# Changing a minibinder against a DUF1643 protein

A methionine sits on a helix of the DUF1643 domain-containing protein from Flavobacteriaceae, offering a flexible, greasy side chain amid loops rich in charged residues. That site was the target for a 68-residue minibinder.

Target sequence: MKYYCLPENDNEKRFALGIKGKRNLLCIALNPNTANAEKLDGTTRNLERIARDNGYDGWLMTNLYPTRNPKGNNLLNEADEKLFWENIQSIDTLVSSKELNIKDVLLGWGDDIKAKPYFSPSIYAIYDRLNKHGLNYYAFRVNQSGNPSHPSPMTINTKYKSDEKIKLTEFDFHSYAKQFKPMNFQ

Starting binder: NLDKRERLEAFKDLYEDVVAENSDSKDPDFQAAKAKVKEVSDSINYDEPTDDDVEALEDAMDALTKAA

The two are predicted to dock like this:
Amino acid sequence: MKYYCLPENDNEKRFALGIKGKRNLLCIALNPNTANAEKLDGTTRNLERIARDNGYDGWLMTNLYPTRNPKGNNLLNEADEKLFWENIQSIDTLVSSKELNIKDVLLGWGDDIKAKPYFSPSIYAIYDRLNKHGLNYYAFRVNQSGNPSHPSPMTINTKYKSDEKIKLTEFDFHSYAKQFKPMNFQ
Amino acid sequence: NLDKRERLEAFKDLYEDVVAENSDSKDPDFQAAKAKVKEVSDSINYDEPTDDDVEALEDAMDALTKAA
């Protein structure tokens, strides 16, 4: 097995994927695609590049919602409540890990946060749950919308030279998060 | 940072990757998006590309990756 993947060997969902190091960058993107414990995809290769460019020797990809979408729109319109909270809890568990010692979070979910009703409430829940940890929040690029850019090939491979260092900048998640509301599962 | 010609070449490389990854697709929406990228690409003078050329190819590529 080449990469840490939680859960290992699940074709339907992924809470986390990466390589654990001494200085780890945690990314929160939109939802997972095809990358698994054996092989990265374009987005996770881009996260690996961003981590290396900014002095991290480990990185972890997480998402606003854990359901894979490898072949078009596999996402259901309604959230699975258990899955929603498992995802939030998995992110909090990673951030709480003394071994991983995560201090820095890259926000990278892009503009598609209105495509499903659970993406924006996930942002609220993540901000609320992680606020106690004193984390530093970053983006590699901010879209005209004000949303932090997704590290997809459409963004990175078409806007940056292959030898260009992709630098992180501070992102004011506190101010940004004020626009979101919690998910109502009733 | 990429200039116009470099951006167009990057889109061409990404197009080839997406098509290869979906070579067995019979999805009509994917096939239409693929044809649209080729149509836009064929209309570009690559010796003297414009900002409109880059925007048009970007839009077609975005539709293709979403249809993949």
């Amino acid at each position: 097995m080449k990469y840490y993947c939680l859960p290992e060997n699940d074709n339907e969902k992924r809470f986390a994927l990466g390589i654990k190091g001494k200085r780890n960058l945690l990314c929160i993107a939109l939802n997972p695609n095809t990358a698994n414990a054996e092989k990265l995809d374009g987005t996770t290769r881009n996260l690996e590049r961003i981590a290396r460019d900014n002095g991290y020797d480990g990185w972890l990809m997480t998402n606003l919602y854990p359901t894979r979408n490898p072949k078009g729109n596999n996402l259901l319109n309604e959230a699975d409540e258990k899955l929603f909270w498992e995802n939030i809890q998995s992110i909090d568990t990673l951030v709480s890990s003394k071994e991983l010692n995560i201090k820095d979070v890259l926000l990278g979910w892009g503009d598609d946060i209105k495509a499903k009703p659970y993406f924006s409430p996930s942002i609220y829940a993540i901000y609320d749950r992680l606020n106690k940890h004193g984390l530093n929040y970053y983006a590699f690029r901010v879209n005209q919308s004000g949303n932090p850019s997704h590290p997809s090939p459409m963004t990175i491979n078409t806007k940056y030279k292959s030898d260009e260092k992709i630098k992180l900048t501070e992102f004011d998640f506190h101010s940004y998060a004020k626009q979101f509301k919690p998910m109502n599962f009733q | 940072n990429l200039d116009k010609r470099e951006r167009l070449e990057a889109f061409k490389d990404l197009y080839e990757d997406v098509v290869a990854e979906n070579s067995d697709s019979k999805d009509p929406d994917f096939q239409a998006a693929k044809a649209k990228v080729k149509e836009v690409s064929d209309s570009i003078n690559y010796d003297e590309p414009t900002d409109d050329d880059v925007e048009a190819l970007e839009d077609a590529m975005d539709a293709l990756t979403k249809a993949a």

Every structure here, and every verdict on binding, was computed rather than measured.

In the starting model, the binder's F11 and L14 in helix 1 and M61 and T65 in helix 3 gathered around that methionine, the target's M154. The binder's N-terminal loop lay along target residues T158 to K161. Throughout, positions up to 68 belong to the binder, and higher ones to the target.

## Trial 1: R7→S + M61→W + D62→V + K66→Y

R7 in helix 1 hydrogen-bonded to the target's T158 backbone, close to the like-charged K159. In helix 3, M61 rested on M154, D62 grazed it, and K66 grazed D112.

Following these changes, the complex showed severely impaired predicted binding, and the starting design stayed. The variant could not be placed reliably. Serine may have been too short to reach T158, or tryptophan too bulky beside M154.

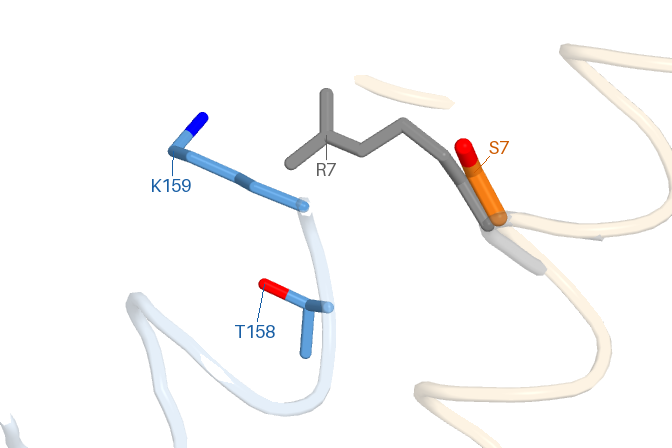
R7→S overlaid on the earlier pose, with the old side chain gray, the new one orange, and target residues T158 and K159 blue. These views use one predicted model apiece and draw its polar contacts as dashes; some don't hold up in repeat predictions, and the text doesn't count them.

## Trial 2: N1→S + R5→K + Y15→F + D62→T

N1 hydrogen-bonded through its backbone to the target's E164, and D62 brushed M154. R5 and Y15 in helix 1 had no lasting target contact.

With these changes, the binder was predicted to grip the target better, and all four were carried forward. S1 kept the backbone bond, T62 still brushed M154, and K5 and F15 stayed off the interface, so the contacts did not explain the gain.

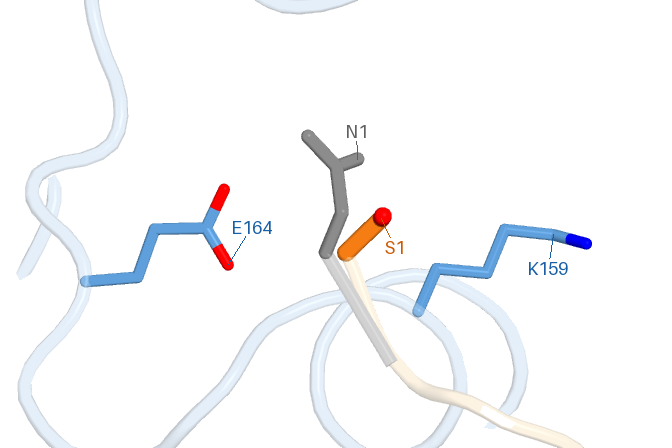
N1→S with target residues K159 and E164.

## Trial 3: L2→I + L14→W + E58→D + T65→V

L2 nestled along the target's T158 to K161, and L14 lay against P153 and M154. In helix 3, T65 leaned on M154, while E58 skimmed M154 and K159.

After these changes, computed affinity was much lower, and they were dropped. No dependable binding geometry emerged. Tryptophan may have crowded the target helix, or isoleucine, which branches nearer the backbone than leucine, may have fitted poorly.

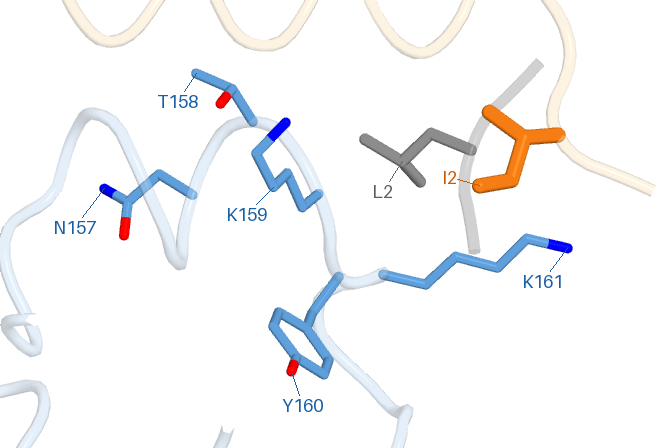
L2→I overlaid on the earlier pose, with target residues N157 to K161.

## Trial 4: R7→E + F11→L + T62→I + K66→R

R7 bonded to the target's T158 backbone, and F11 covered M154 and T158. T62 and K66 lightly touched M154 and D112, respectively.

Against the best design so far, this variant was at a large predicted disadvantage, with an uncertain placement. Glutamate might seem a natural neighbor for K159, but it cannot donate arginine's hydrogen bond. That loss, or the missing F11 ring, could have been responsible.

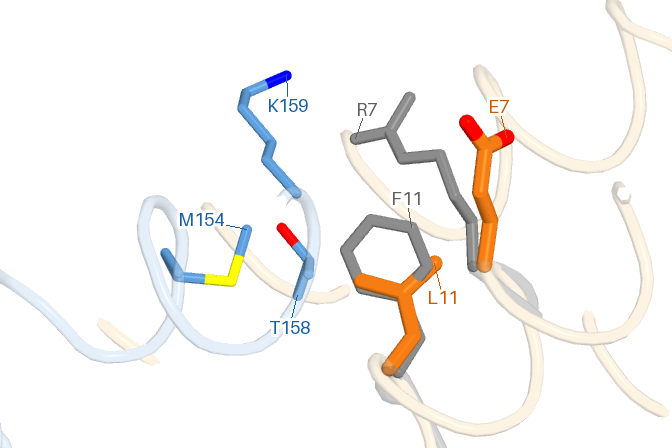
R7→E + F11→L overlaid on the earlier pose, with target residues M154, T158 and K159.

## Trial 5: L2→A + D27→E + E58→Q

L2 lay along the target's T158 to K161, E58 skimmed M154 and K159, and the loop residue D27 had no regular target partner.

The prediction flagged this variant as probably far looser than the best design so far. Its position was unresolved, but trimming leucine to a methyl group plausibly removed much of the N-terminal packing.

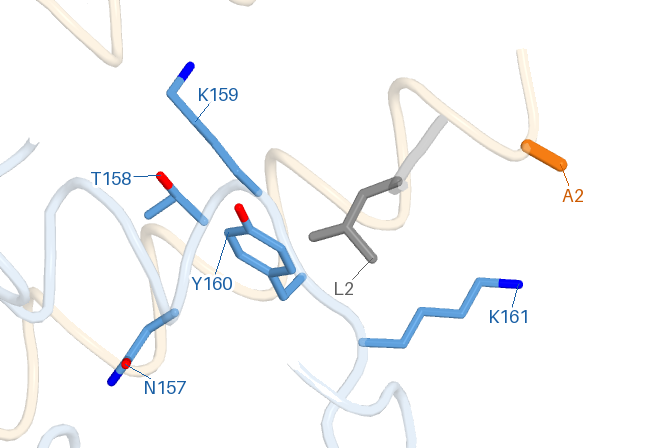
L2→A overlaid on the earlier pose, with target residues N157 to K161.

## Trial 6: M61→L + T62→K + T65→M + K66→L

All four changes fell in helix 3. M61 and T65 pressed against the target's M154, T62 grazed it, and K66 grazed D112.

Following these changes, modelled binding was greatly impaired. L61 and K62 both rested on M154, but M65 hardly met it, and L66 left D112. The longer side chain at 65 may have fitted less snugly than compact threonine.

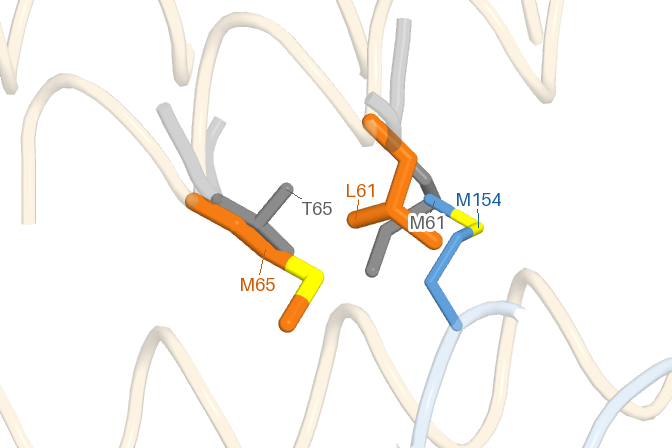
M61→L + T65→M with target residue M154.

## Trial 7: S1→R + L2→I + A10→Q

S1's backbone bonded to the target's E164, L2 lay along T158 to K161, and A10 in helix 1 sat against T158.

With these changes, the binder was expected to grip far worse, and it had no trustworthy pose. Arginine may have been repelled by the target's lysines, glutamine may have crowded T158, and isoleucine was again a suspect.

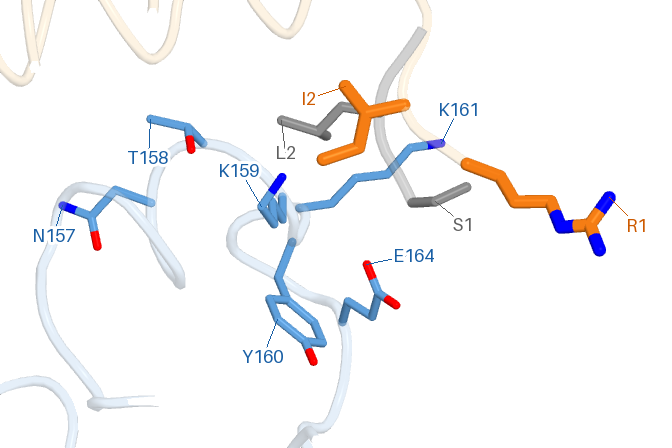
L2→I + S1→R overlaid on the earlier pose, with target residues N157 to K161 and E164.

## Trial 8: S1→M + V18→I + P49→A

S1 offered only its backbone bond to the target's E164. V18 in helix 1 and P49 in a loop made no consistent target contact.

After these changes, predicted affinity was higher, making this the best design so far. M1 kept the E164 bond and settled against K159 and Y160, while I18 and A49 remained outside the interface. Backbone hydrogen bonds also formed between L2 and K159 and between A68 and G72.

Methionine suits an aromatic ring and the hydrocarbon stem of lysine, so it was the likeliest contributor, though it was not tested alone.

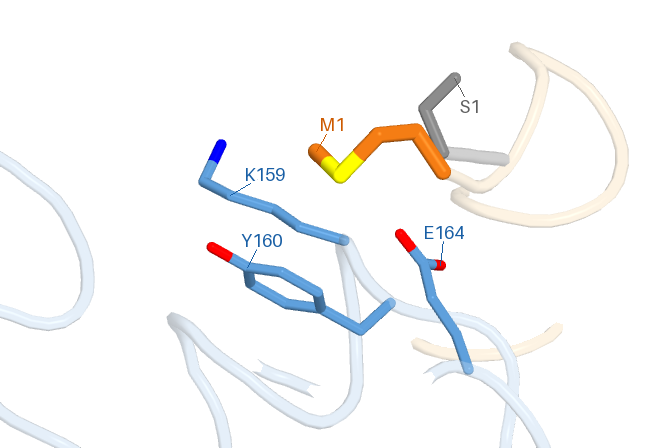
S1→M with target residues K159, Y160 and E164.

## Trial 9: F11→M + E21→A + N22→Q + A68→V

F11 covered the target's M154 and T158. Further along helix 1, E21 made a backbone hydrogen bond to K71, which N22 brushed. The C-terminal A68 bonded to G72.

In predicted binding, the advantage went heavily to the best design so far. M11 kept F11's partners, but A21, Q22 and V68 disengaged, and the R7 bond and T65 packing disappeared. Those wider losses suggested that the whole interface had loosened.

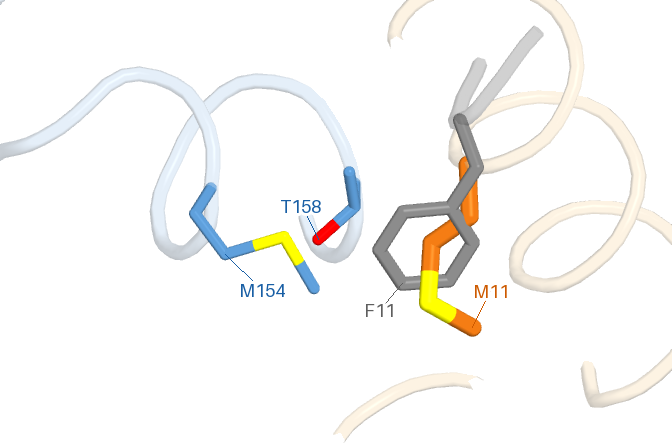
F11→M with target residues M154 and T158.

## Trial 10: A10→H + K66→Y + A67→S

A10 sat against the target's T158, and K66 by now formed a salt bridge with D112. Its neighbor A67 had no stable target contact.

This variant was flagged as probably binding far more loosely, and the model could not settle its placement. Tyrosine cannot supply the charge for a salt bridge, and histidine may have been too large beside T158.

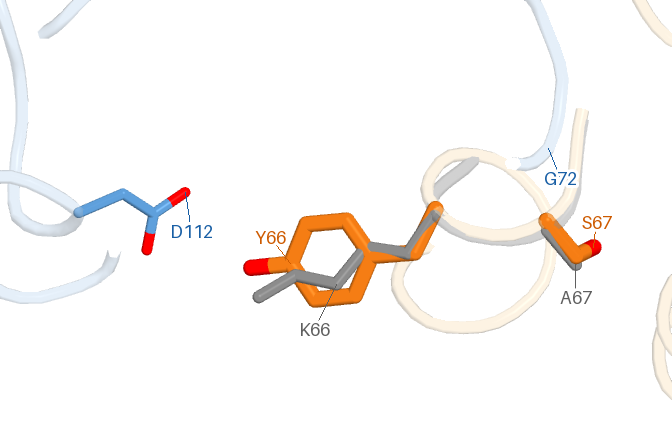
K66→Y + A67→S overlaid on the earlier pose, with target residues G72 and D112.

## Trial 11: M1→S + T62→Q + T65→N

M1 lay against the target's K159 and Y160 and bonded to E164. T62 grazed M154, and T65 leaned on it.

Following these changes, the complex showed impaired predicted binding. S1 hydrogen-bonded to E164, and Q62 and N65 both met M154, but M1's packing vanished along with the backbone bonds at L2 and A68. This mirrored trial 8 and supported a role for methionine, although the helix 3 changes could also have mattered.

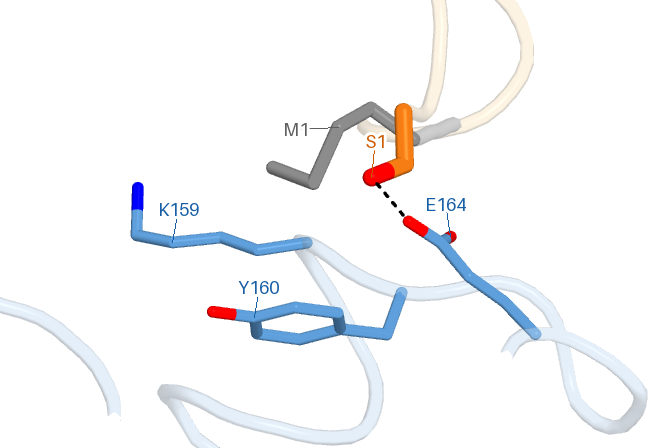
M1→S with target residues K159, Y160 and E164.

## Trial 12: M1→R + L2→W + A68→Y

M1 and L2 together covered the target's T158 to K161, with backbone bonds to E164 and K159. At the other terminus, A68 bonded to G72.

With these changes, the modelled grip was far worse. W2 kept leucine's packing partners but lost its backbone bond, R1 only skimmed K159 and K161, and Y68 only skimmed P70 and K71. A salt bridge gained between E6 and K161 apparently could not make up the difference.

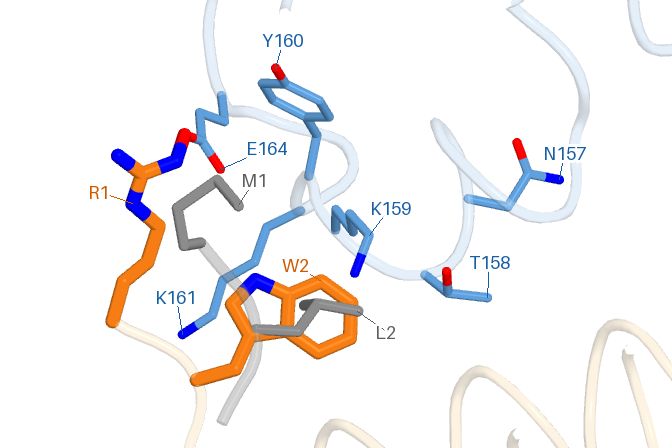
L2→W + M1→R with target residues N157 to K161 and E164.

## Trial 13: M1→K + E21→M + T65→V + A68→E

M1 rested on the target's K159 and Y160, and T65 on M154. E21 and A68 made backbone bonds to K71 and G72, respectively.

After these changes, expected affinity was much lower, with no reliable arrangement to inspect. Lysine at position 1 may have been repelled by K159, though any of the four could have contributed.

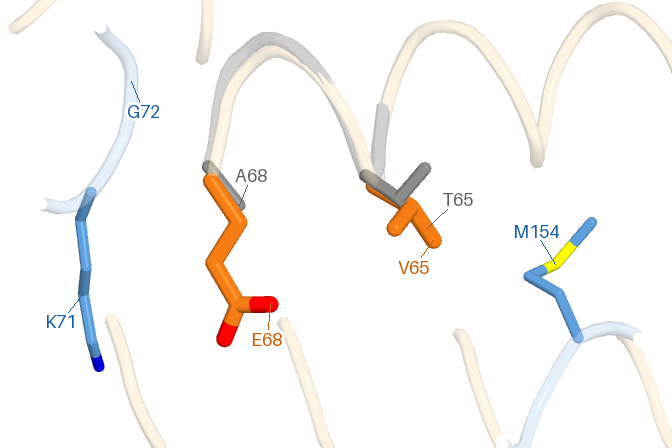
A68→E + T65→V overlaid on the earlier pose, with target residues K71, G72 and M154.

## Trial 14: F11→H + L14→F + M61→R

F11, L14 and M61 all surrounded the target's M154, with F11 also reaching T158 and L14 reaching P153.

The computed comparison strongly favored the best design so far, and the variant had no clear pose. Polar histidine and charged arginine probably made poor company for methionine, while phenylalanine added bulk.

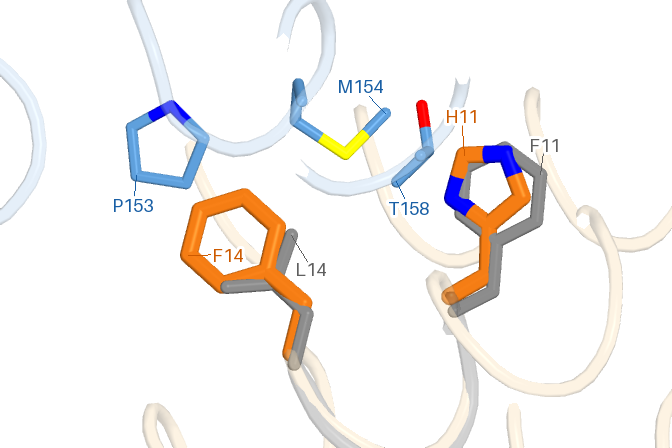
L14→F + F11→H overlaid on the earlier pose, with target residues P153, M154 and T158.

## Trial 15: M1→Q + F11→W + L14→V + A68→G

M1 engaged the target's K159, Y160 and E164, F11 and L14 flanked M154, and A68 bonded to G72.

The prediction marked this variant as probably much looser, and it sat differently on the target. Q1's backbone bonded to D112, W11 met P153, M154 and N157, V14 met M154 and T158, and G68 came free. Enlarging position 11 while shrinking 14 may have reshaped helix 1's face enough to shift the binder.

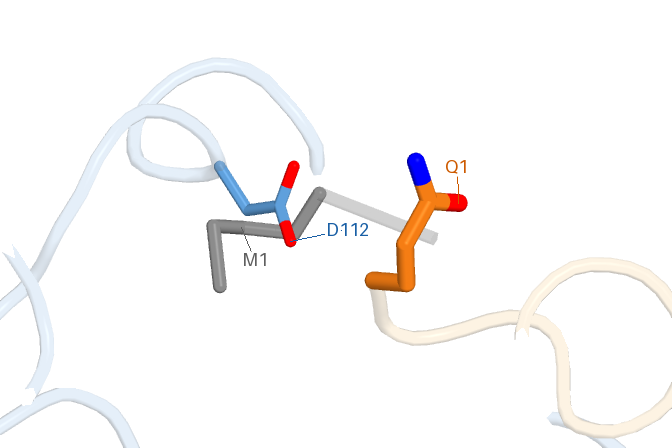
M1→Q with target residue D112, the old binder overlaid on the new pose.

## Trial 16: M1→T + E21→N + N22→Y + A68→H

M1 engaged the target's K159, Y160 and E164. E21 bonded to K71, N22 brushed it, and A68 bonded to G72.

Following these changes, predicted binding was sharply impaired. T1 hydrogen-bonded to E164 and the K159 backbone, but L2 lost its own K159 bond. N21 and Y22 made no lasting contact, and H68 merely grazed K71 and G72. The losses seemingly outweighed threonine's polar contacts.

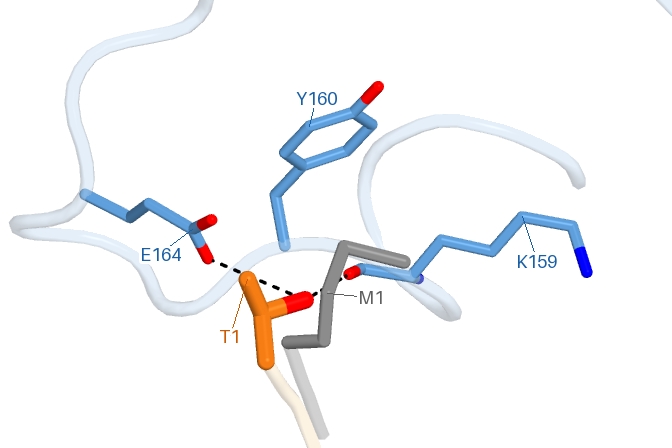
M1→T with target residues K159, Y160 and E164.

## Trial 17: L2→Q + L14→M + M61→L + A67→T

L2 lay along the target's T158 to K161, L14 met P153 and M154, and M61 met M154. A67 had no regular target partner.

With these changes, the binder was predicted to grip far worse and could not be positioned with confidence. Polar glutamine was probably a poor substitute for leucine, and the swaps around M154 may have altered the fit despite staying nonpolar.

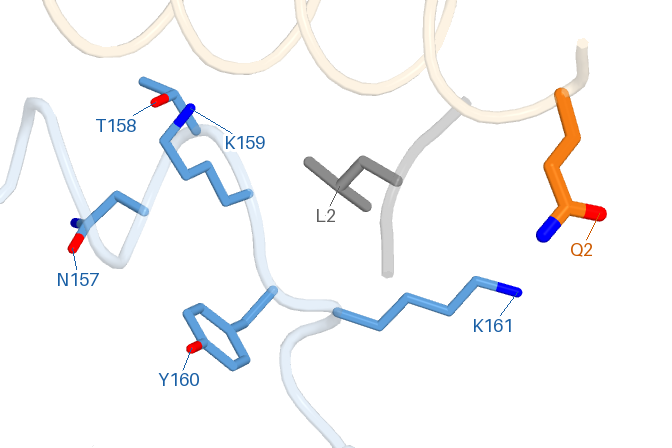
L2→Q overlaid on the earlier pose, with target residues N157 to K161.

## The final design

The best design overall came from trial 8 and carried N1→M + R5→K + Y15→F + V18→I + P49→A + D62→T. It was predicted to bind far better than the start, with a confidently modelled interface.

Final binder: MLDKKERLEAFKDLFEDIVAENSDSKDPDFQAAKAKVKEVSDSINYDEATDDDVEALEDAMTALTKAA

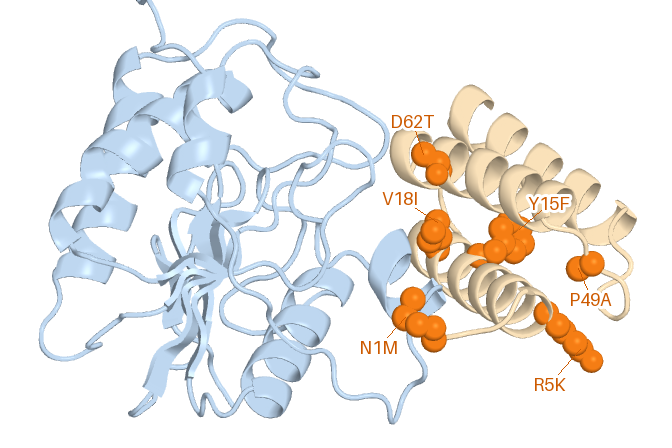
The final complex, with the target pale blue, the binder pale orange, and side chains that differ from the start as orange spheres.

## What this target wants

The predictions favored a close, largely nonpolar fit around the target's P153, M154 and T158, supplied by aromatic F11, aliphatic L14, flexible M61, compact T65 and small A10. They also favored a hydrophobic N-terminus, with M1 against K159 and Y160 and L2 along T158 to K161.

Polar contacts framed this packing: a long hydrogen-bond donor at position 7 for the T158 backbone, a positive charge at 66 for D112, and backbone bonds from positions 1, 2, 21 and 68.

Because changes came in groups, these single-position preferences are inferences. Taken together, the predictions argued against adding bulk or charge around M154, enlarging A10, replacing L2 or A68, and putting a positive side chain at position 1, beside the target's lysines.